Biochemist: A tryptophan on a helix, with two glutamates just before it, is the most distinctive residue at this site on bacterial ribosomal RNA large subunit methyltransferase H.

The target sequence is: MKLRVLWVGKTQEEWVRRGIDEYAGRVRRYAPLEIGEARDEKGAAAEAMRARECERLDKLVPRTSRLILLDERGDQLTSPEFAAYISRCRDTAVPELAFAIGGAYGFADEFRRRADRVIALSRMTFTHQMVRVVLLEQIYRAFTIIGNEPYHH

The starting design, a 67-residue minibinder, is: SSERARRAAEAAMEELKASGKGLDEPHFFPALRRFYLENGPQMTEEEFQQFANFFYQYFEEEKRRQQ

Folding the sequences together gives this model.
Amino acid sequence: MKLRVLWVGKTQEEWVRRGIDEYAGRVRRYAPLEIGEARDEKGAAAEAMRARECERLDKLVPRTSRLILLDERGDQLTSPEFAAYISRCRDTAVPELAFAIGGAYGFADEFRRRADRVIALSRMTFTHQMVRVVLLEQIYRAFTIIGNEPYHH
Amino acid sequence: SSERARRAAEAAMEELKASGKGLDEPHFFPALRRFYLENGPQMTEEEFQQFANFFYQYFEEEKRRQQ
């Protein structure tokens, strides 16, 4: 099963880039991973920016992919529950999982309706930059749970 | 203030060193995330970014010194 992680806007902080590189490298030990970036919008009303950003995200999501949105209002999964979800997708021969992180203004309603699932990484609100690292760390953690491997910090 | 962010980063670095967990990359992000969860609501986004940049700088410096 192939993985895809998509977000809106460039990574701007060095610690974020380092975290992305670290956990993307760890995830790639378990599955092929592609990271994609949609250009962010500026200087418009929030609704218009959301719509244009989501149009760009949508072009990066293959039609064979199962689309998962990260949103603080989504289903709050424990790490074992997230691992079980990923394992079920793999066991039912889903060709690709695509995770999307929105821009500062979130997702347009049309794009949300396209999604197969909407999940939350925690009850705490993270910055959109920090969510990139948290997602990749949670995916890695999920694979260590699936493989019954120790994961210590 | 930049000075407040720097002092917070020094304190976070001292706490990480005292933890005994070592200074490899897997230990920096969890420490930063924990700090954000505990203190982030009390900081401006700019102040947190300054803190994160200083903390990362000190982490890299200490890692080099111990190698």
């Amino acid at each position: 099963m192939k993985l895809r992680v998509l977000w809106v806007g460039k990574t701007q902080e060095e610690w974020v880039r380092r975290g992305i590189d670290e956990y993307a490298g760890r995830v790639r030990r378990y599955a092929p991973l592609e990271i994609g970036e949609a250009r962010d919008e500026k200087g418009a009303a929030a609704e218009a920016m959301r719509a244009r950003e989501c149009e760009r995200l949508d072009k990066l999501v293959p039609r064979t992919s199962r689309l998962i949105l990260l949103d603080e209002r989504g289903d709050q999964l424990t790490s074992p529950e997230f691992a079980a979800y990923i394992s079920r997708c793999r066991d039912t021969a889903v060709p690709e999982l695509a995770f999307a992180i929105g821009g500062a203004y979130g997702f347009a309603d049309e794009f949300r309706r396209r999604a197969d699932r909407v999940i939350a990484l925690s009850r705490m609100t993270f910055t959109h930059q920090m969510v990139r690292v948290v997602l990749l760390e949670q995916i890695y953690r999920a694979f260590t749970i699936i493989g019954n491997e120790p994961y210590h910090h | 203030s930049s000075e407040r962010a720097r002092r917070a980063a020094e304190a976070a670095m001292e706490e990480l060193k005292a933890s005994g967990k070592g200074l490899d990359e897997p230990h920096f992000f969890p420490a930063l995330r924990r700090f954000y969860l505990e203190n982030g609501p009390q900081m401006t986004e700019e102040e947190f970014q300054q803190f994160a940049n200083f903390f990362y700088q000190y982490f890299e410096e200490e890692k080099r010194r111990q190698q």

Structural biologist: That is the target's Trp15. The structures here are all modeled, so every effect on binding is a prediction rather than a measurement.

Biochemist: After R33Y/L37Q/Q49D, does the binder attach better than before?

Structural biologist: Yes, it is predicted to attach better, and it becomes the parent, the design that further mutations build on. The start has no reliable placement on the target. Now, on binder helix 2, Tyr33 lies against target Met130 and Val134, and Gln37 meets Met124. On helix 3, Asp49 touches target Glu13 despite their like charges. A ring plausibly suits the nonpolar Met130 patch better than arginine does, though the three mutations share the credit.

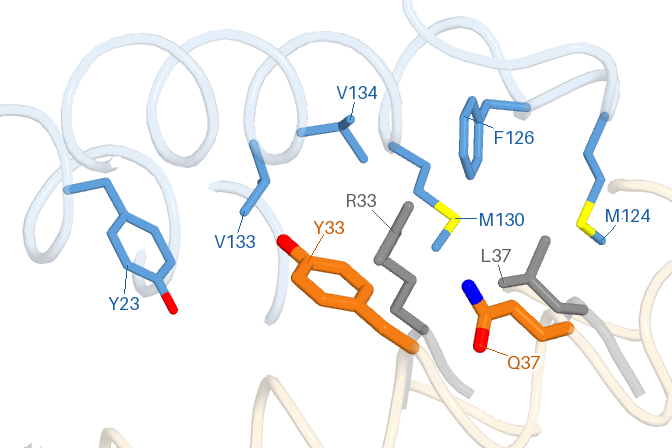
R33Y/L37Q near target Met124, Met130 and Val134, with old side chains gray, new ones orange and target residues blue. Each close-up shows one of several predicted models, with close polar atoms joined by dashes; the discussion ignores those that don't recur across predictions.

Biochemist: Where does D49H/A52Y land relative to the parent?

Structural biologist: Far below it in predicted binding. The parent's Asp49 sits by target Glu13 and its Ala52 rests on Trp15, while the variant has no dependable placement. I suspect tyrosine is too large for the space alanine fills.

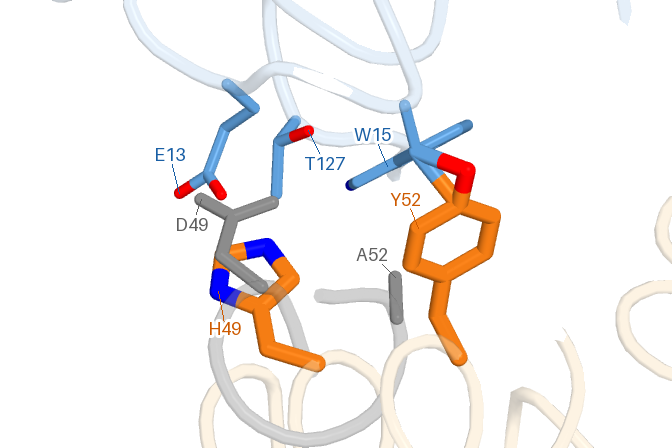
D49H/A52Y beside target Glu13, Trp15 and Thr127.

Biochemist: So if I introduce F29Y/Q37F, does binding go down?

Structural biologist: Yes, predicted binding drops steeply. Binder Phe29 had lain against target Arg18, Gly19 and Tyr23, and Gln37 against Met124, but no clear arrangement survives. Burying a new hydroxyl could be costly, as could fitting a ring at 37.

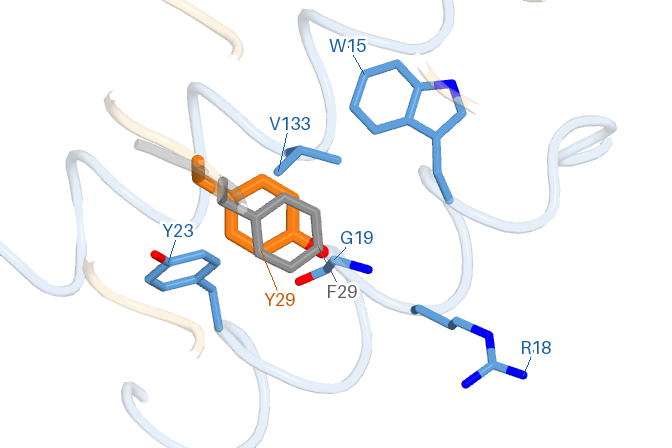
F29Y among target Trp15, Gly19 and Tyr23.

Biochemist: Would P26Y/Q37I/E45N make the binder better?

Structural biologist: Probably not; it looks far worse in the prediction. The parent's Pro26, Gln37 and Glu45 touch target Arg26, Met124 and Thr127, respectively. The variant can't be placed reliably, so I can't tell which change matters.

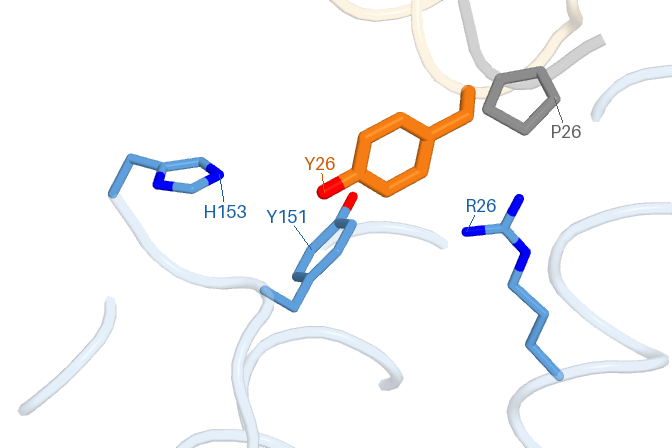
P26Y near target Arg26, Tyr151 and His153.

Biochemist: Does E45K/D49E/A52I reduce binding?

Structural biologist: Yes, it reduces computed binding and leaves the placement uncertain. These helix 3 positions had faced target Thr127, Glu13 and Trp15. Glutamate keeps the negative charge at 49, so the charge reversal at 45 and the branched side chain at 52 are likelier suspects.

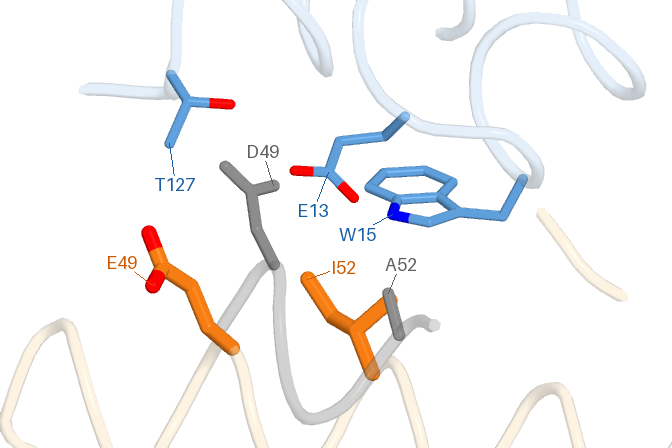
D49E/A52I with target Glu13, Trp15 and Thr127.

Biochemist: How does P26E/E45Y/E60L change affinity?

Structural biologist: It probably lowers it, going by the models, which give no convincing complex. In the parent, Pro26 meets target Arg26, Glu45 meets Thr127, and Glu60 grazes Arg18. A glutamate near Arg26 sounds attractive, but any benefit is hidden in this combination.

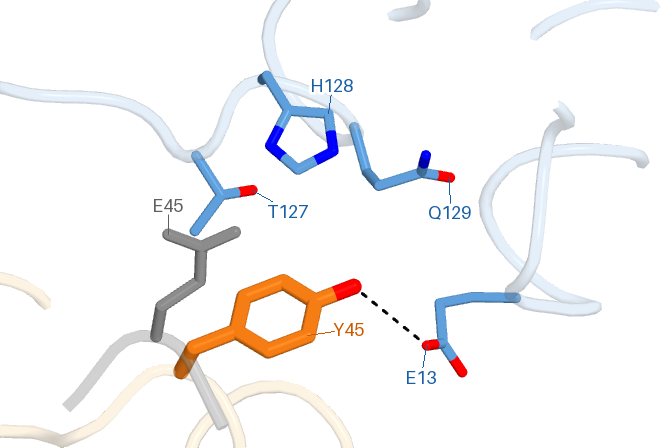
E45Y near target Thr127, His128 and Gln129.

Biochemist: Does the binder attach better after E25R/E45Y/E60Q?

Structural biologist: No, it is expected to attach much less well, with no settled position. Binder Glu25 had brushed target Arg18 and Glu22, Glu60 had brushed Arg18, and Glu45 had touched Thr127. Removing both acids near Arg18 while adding an arginine may make the local charge unfavorable.

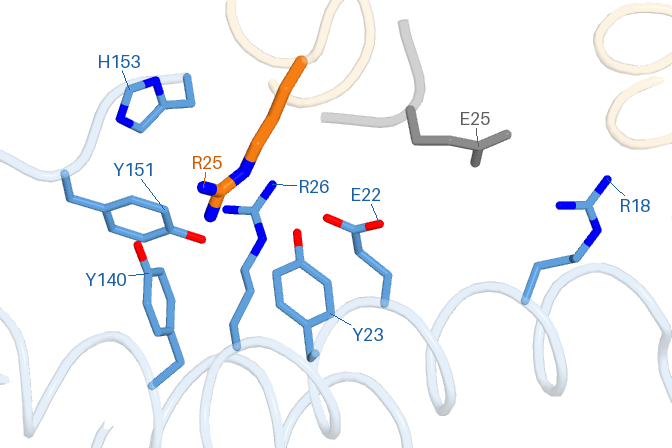
E25R, with the variant laid onto the parent's pose, near target Arg18, Glu22 and Arg26.

Biochemist: Where does P26S/Y36N/N53F stand against the parent?

Structural biologist: Far below, by prediction, and without a trustworthy placement. The parent's Tyr36 spreads over target Met124, Thr125, Phe126 and Met130 and hydrogen-bonds to the Thr125 backbone, a reach asparagine probably can't match. Phenylalanine can't replace binder Asn53's hydrogen bond to target Glu13, and the proline beside target Arg26 goes too.

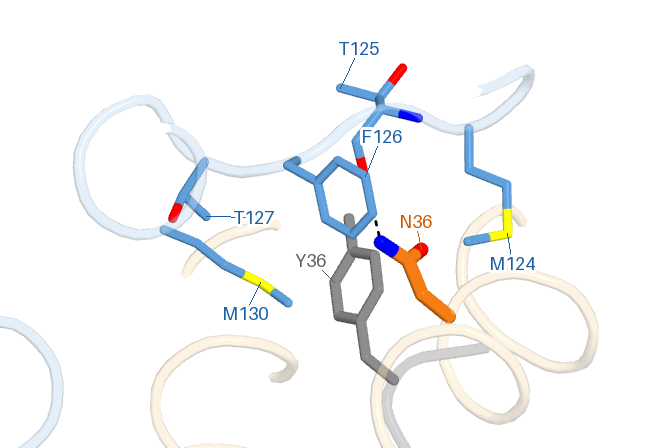
Y36N against target Met124, Thr125, Phe126 and Met130.

Biochemist: If I introduce E45K/A52V, does binding fall?

Structural biologist: Yes, modeled binding drops, and the binder's position becomes unclear. Its Glu45 had touched target Thr127, and its Ala52 had touched Trp15. Even valine may crowd the tryptophan, but Lys45 accompanies both branched replacements at 52 and could be responsible instead.

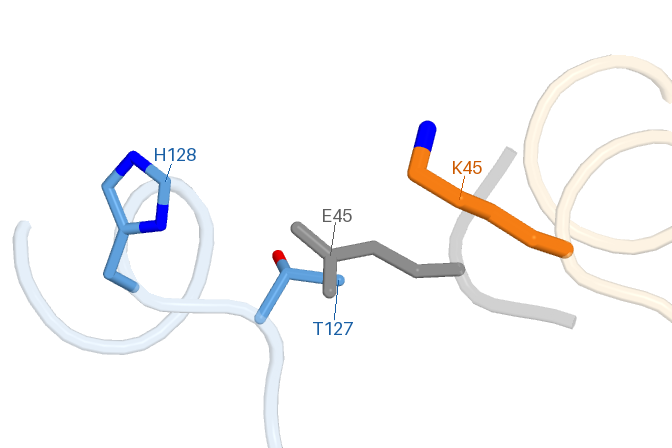
E45K beside target Thr127 and His128.

Biochemist: Would F29L/Y33I/Y36D be an improvement?

Structural biologist: Probably not; predicted binding looks much worse, and no reliable complex emerges. Helix 2 loses the rings that covered target Gly19 and Tyr23, Met130 and Val134, and the loop around Phe126. Smaller side chains probably leave gaps, and aspartate brings charge to a largely nonpolar surface.

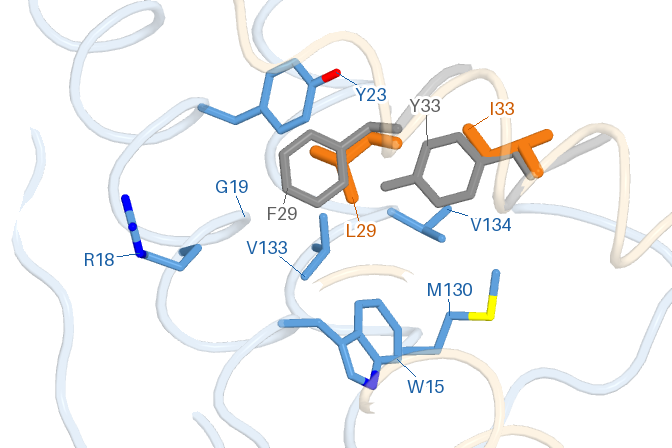
F29L/Y33I, with the variant laid onto the parent's pose, near target Tyr23, Met130 and Val134.

Biochemist: Does E25I/D49N/Y56F reduce binding to the target?

Structural biologist: No, it increases predicted binding, and this is the new parent. Binder Ile25 rests on target Glu22, which Glu25 only skimmed. Asn49 hydrogen-bonds to target Glu13, where aspartate had put a like charge. Phe56 keeps tyrosine's contacts with target Glu14, Trp15 and Arg18, minus the hydrogen bond to Arg18.

Elsewhere, binder Phe29 gains target Trp15 and Val133, while Tyr36 gains Thr127 but gives up Met124 and its backbone bond. Better nonpolar packing may explain the gain, though no mutation is isolated.

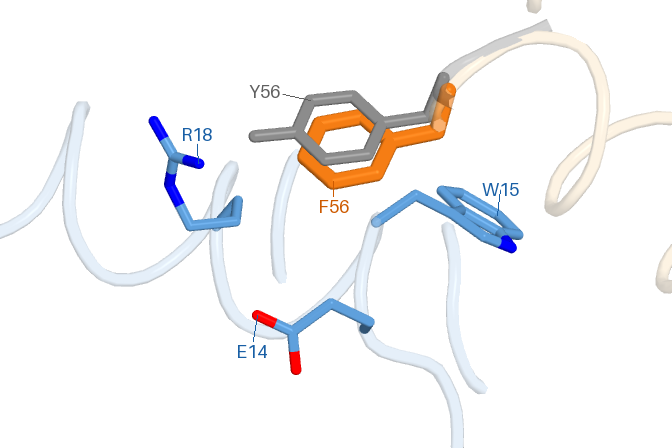
Y56F beside target Glu14, Trp15 and Arg18.

Biochemist: What does F28L/Q37S/E60L do to affinity?

Structural biologist: It is predicted to lower it sharply, leaving no clear placement. In this parent, Phe28 grazes target Trp15, Gln37 touches Met124 and bonds to the Thr125 backbone, and Glu60 forms a salt bridge with Arg18. Leucine can't make that bridge, and serine is probably too short to stand in for glutamine.

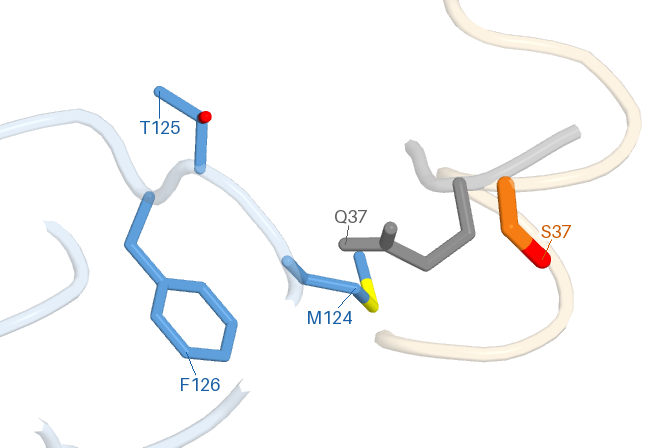
Q37S near target Met124, Thr125 and Phe126.

Biochemist: With F29W/L32V/N49Y, does the binder attach better?

Structural biologist: No, about as before in the prediction, so the parent stays. Binder Trp29 keeps target Trp15 and Val133 and trades Gly19 for Tyr23 and Met130. Val32 touches target Trp15 as leucine did. Tyr49 hydrogen-bonds to target Thr127 instead of Glu13 and reaches Trp15, while binder Gln37 loses its backbone bond. Gains and losses may cancel.

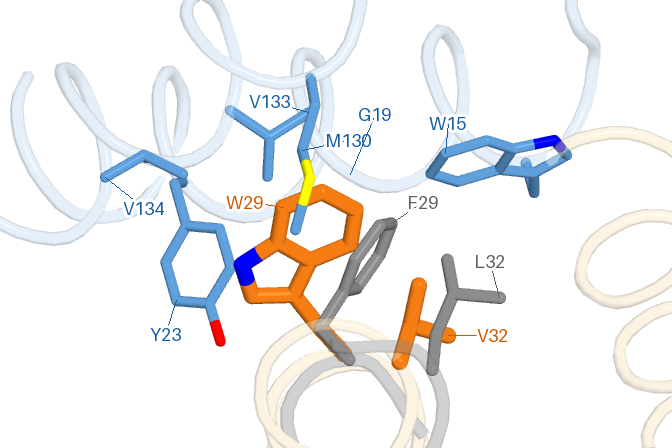
F29W/L32V among target Trp15, Tyr23, Met130 and Val133.

Biochemist: Where does A9G/N53S land relative to the parent?

Structural biologist: Above it in computed binding, so both mutations carry forward. Binder position 9, in helix 1, has no consistent target contact either way. Ser53 hydrogen-bonds to target Glu13 just as asparagine did, and Gln37 loses its bond to the target's Thr125 backbone. The contacts don't explain this gain.

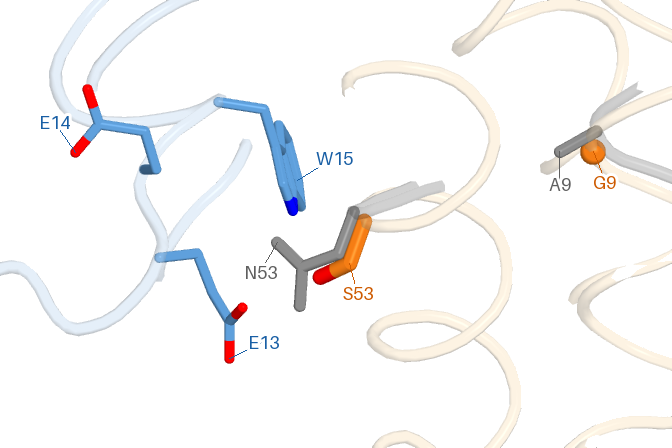
A9G/N53S with target Glu13, Glu14 and Trp15.

Biochemist: So with K17V/F29Y/Q37R, does binding go down?

Structural biologist: Yes, predicted binding drops a long way. Binder position 17 stays off the interface, Arg37 only skims target Met124 where glutamine sat against it, and Tyr36 loses Thr127. Tyr29 keeps phenylalanine's contacts, adds target Tyr23, and hydrogen-bonds to the Trp15 and Gly19 backbone. Those bonds may not repay the cost of stripping water from the hydroxyl.

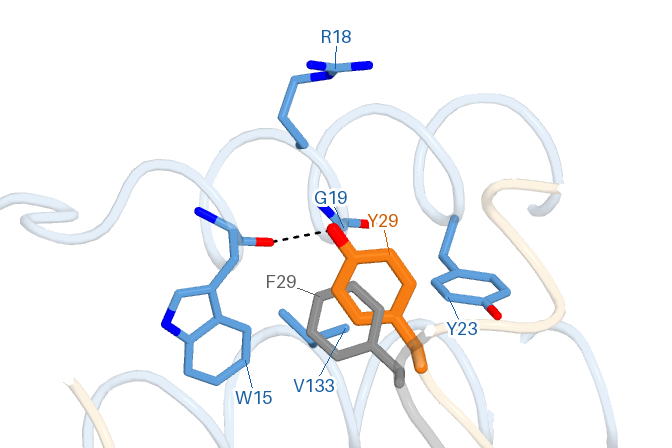
F29Y beside target Trp15, Gly19, Tyr23 and Val133.

Biochemist: Would Y36H/N49D make the binder better?

Structural biologist: Probably not; it looks far worse in the models. Binder His36 keeps target Phe126 and Met130 and adds Met124, but loses Thr125 and Thr127. Asp49 leaves target Glu13 and just brushes Trp15 and Thr127, and binder Phe48 comes off Trp15. A smaller, more polar ring may cover the loop poorly.

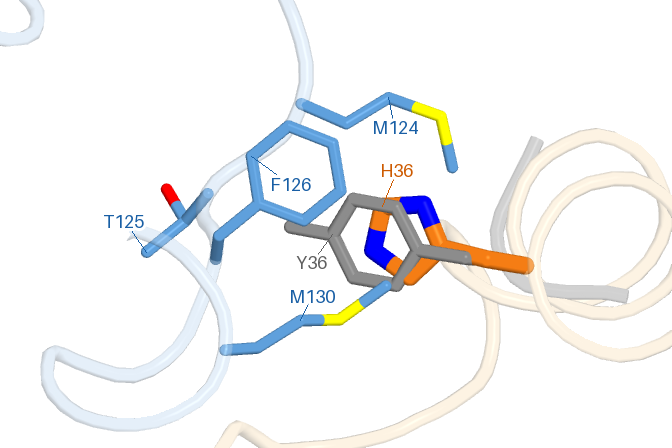
Y36H, with the old binder laid onto the new pose, near target Met124, Phe126 and Met130.

Biochemist: Does L32Y/Y33I/F56W reduce binding?

Structural biologist: Yes, it greatly reduces expected binding, and no credible placement remains. Binder Leu32 and Phe56 both bordered target Trp15, so enlarging them together may crowd it. Ile33 also removes the ring that lay on target Phe126, Met130 and Val134.

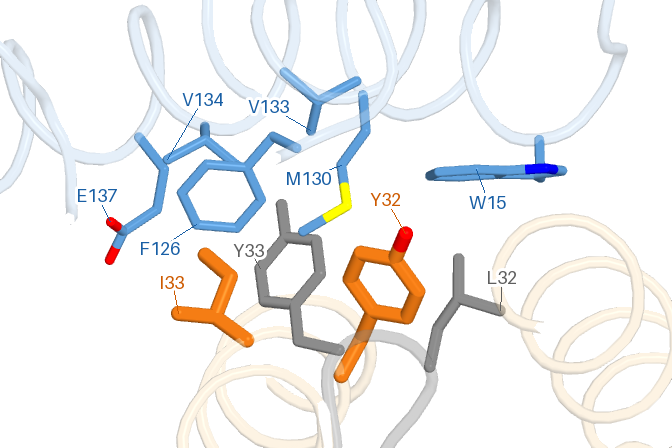
L32Y/Y33I near target Trp15, Phe126, Met130 and Val134.

Biochemist: How does P26R/F29Y/K63D change affinity?

Structural biologist: It probably lowers it greatly, according to the models. Where proline made light contact, binder Arg26 presses a positive charge against the target's own Arg26. Tyr29 again bonds to the backbone of target Trp15 and Gly19. Either could be costly. Removing binder Lys63's like charge near target Arg18 doesn't rescue the variant, nor does restoring Tyr36's backbone bond.

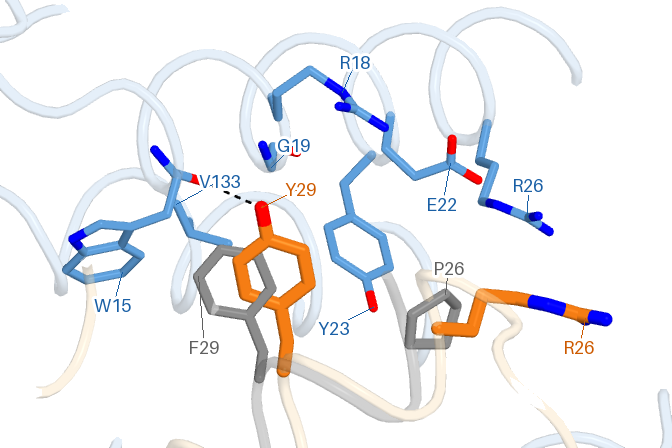
P26R/F29Y among target Trp15, Gly19, Tyr23 and Arg26.

Biochemist: After P30A/Q37R/N49D, does the binder attach better than before?

Structural biologist: Yes, it is predicted to attach better, and it becomes the parent. Binder position 30 has no lasting target contact either way, and Arg37 lies on target Met124 as glutamine did. Asp49 replaces asparagine's contact with target Glu13 with a nearby like charge, which hardly explains a gain. The benefit may be indirect: binder Tyr36 leaves target Thr127 and recovers Met124 and the Thr125 backbone bond. Arg37 and Asp49 also appeared in rounds that fared badly, which suggests their effects depend on their companions.

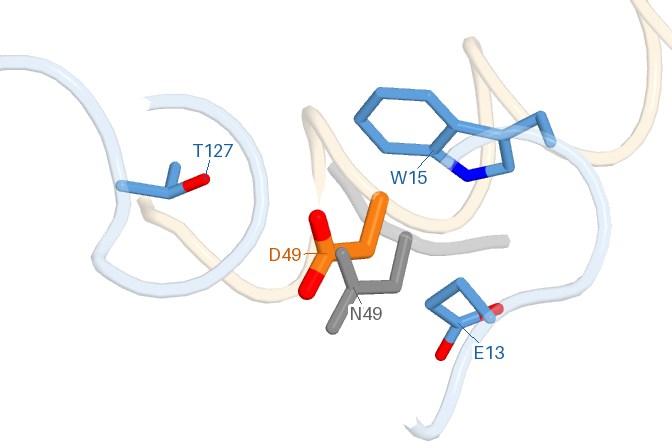
N49D beside target Glu13, Trp15 and Thr127.

Biochemist: Which design is best overall?

Structural biologist: That one, with predicted binding far better than the start's. It carries A9G/E25I/P30A/R33Y/L37R/Q49D/N53S/Y56F.

Its sequence is: SSERARRAGEAAMEELKASGKGLDIPHFFAALYRFYRENGPQMTEEEFDQFASFFFQYFEEEKRRQQ

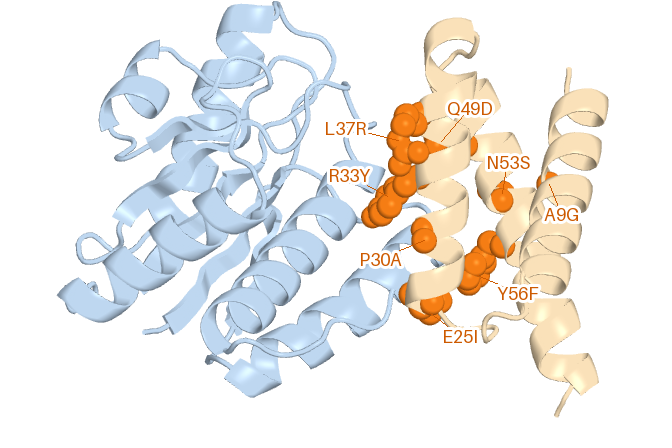
The whole final complex, with the target pale blue, the binder pale orange, and side chains that differ from the start as orange spheres.

Biochemist: So what does this target want from a binder?

Structural biologist: The predictions favor a nonpolar cradle for target Trp15, built from binder Phe28, Phe29 and Leu32 on helix 2 and Phe48, a small Ala52 and Phe56 on helix 3. Beside it, they favor tyrosine at 33 over target Met130 and Val134, and tyrosine at 36 across the loop from Met124 to Phe126, bonded to its backbone.

Around the rim, binder Ile25 and Pro26 cover target Glu22, Arg37 lies on Met124, Glu45 touches Thr127, Ser53 hydrogen-bonds to Glu13, and Glu60 pairs with Arg18. Binder position 49 seems flexible, since aspartate and asparagine each appear in improvements.

The predictions argue against tyrosine at 29, although tryptophan is tolerated in one combination. They also disfavor bulk at 52, smaller side chains at 33 or 36, and replacing Pro26, Glu45 or Glu60. Every round combines mutations, so each of these preferences is an inference.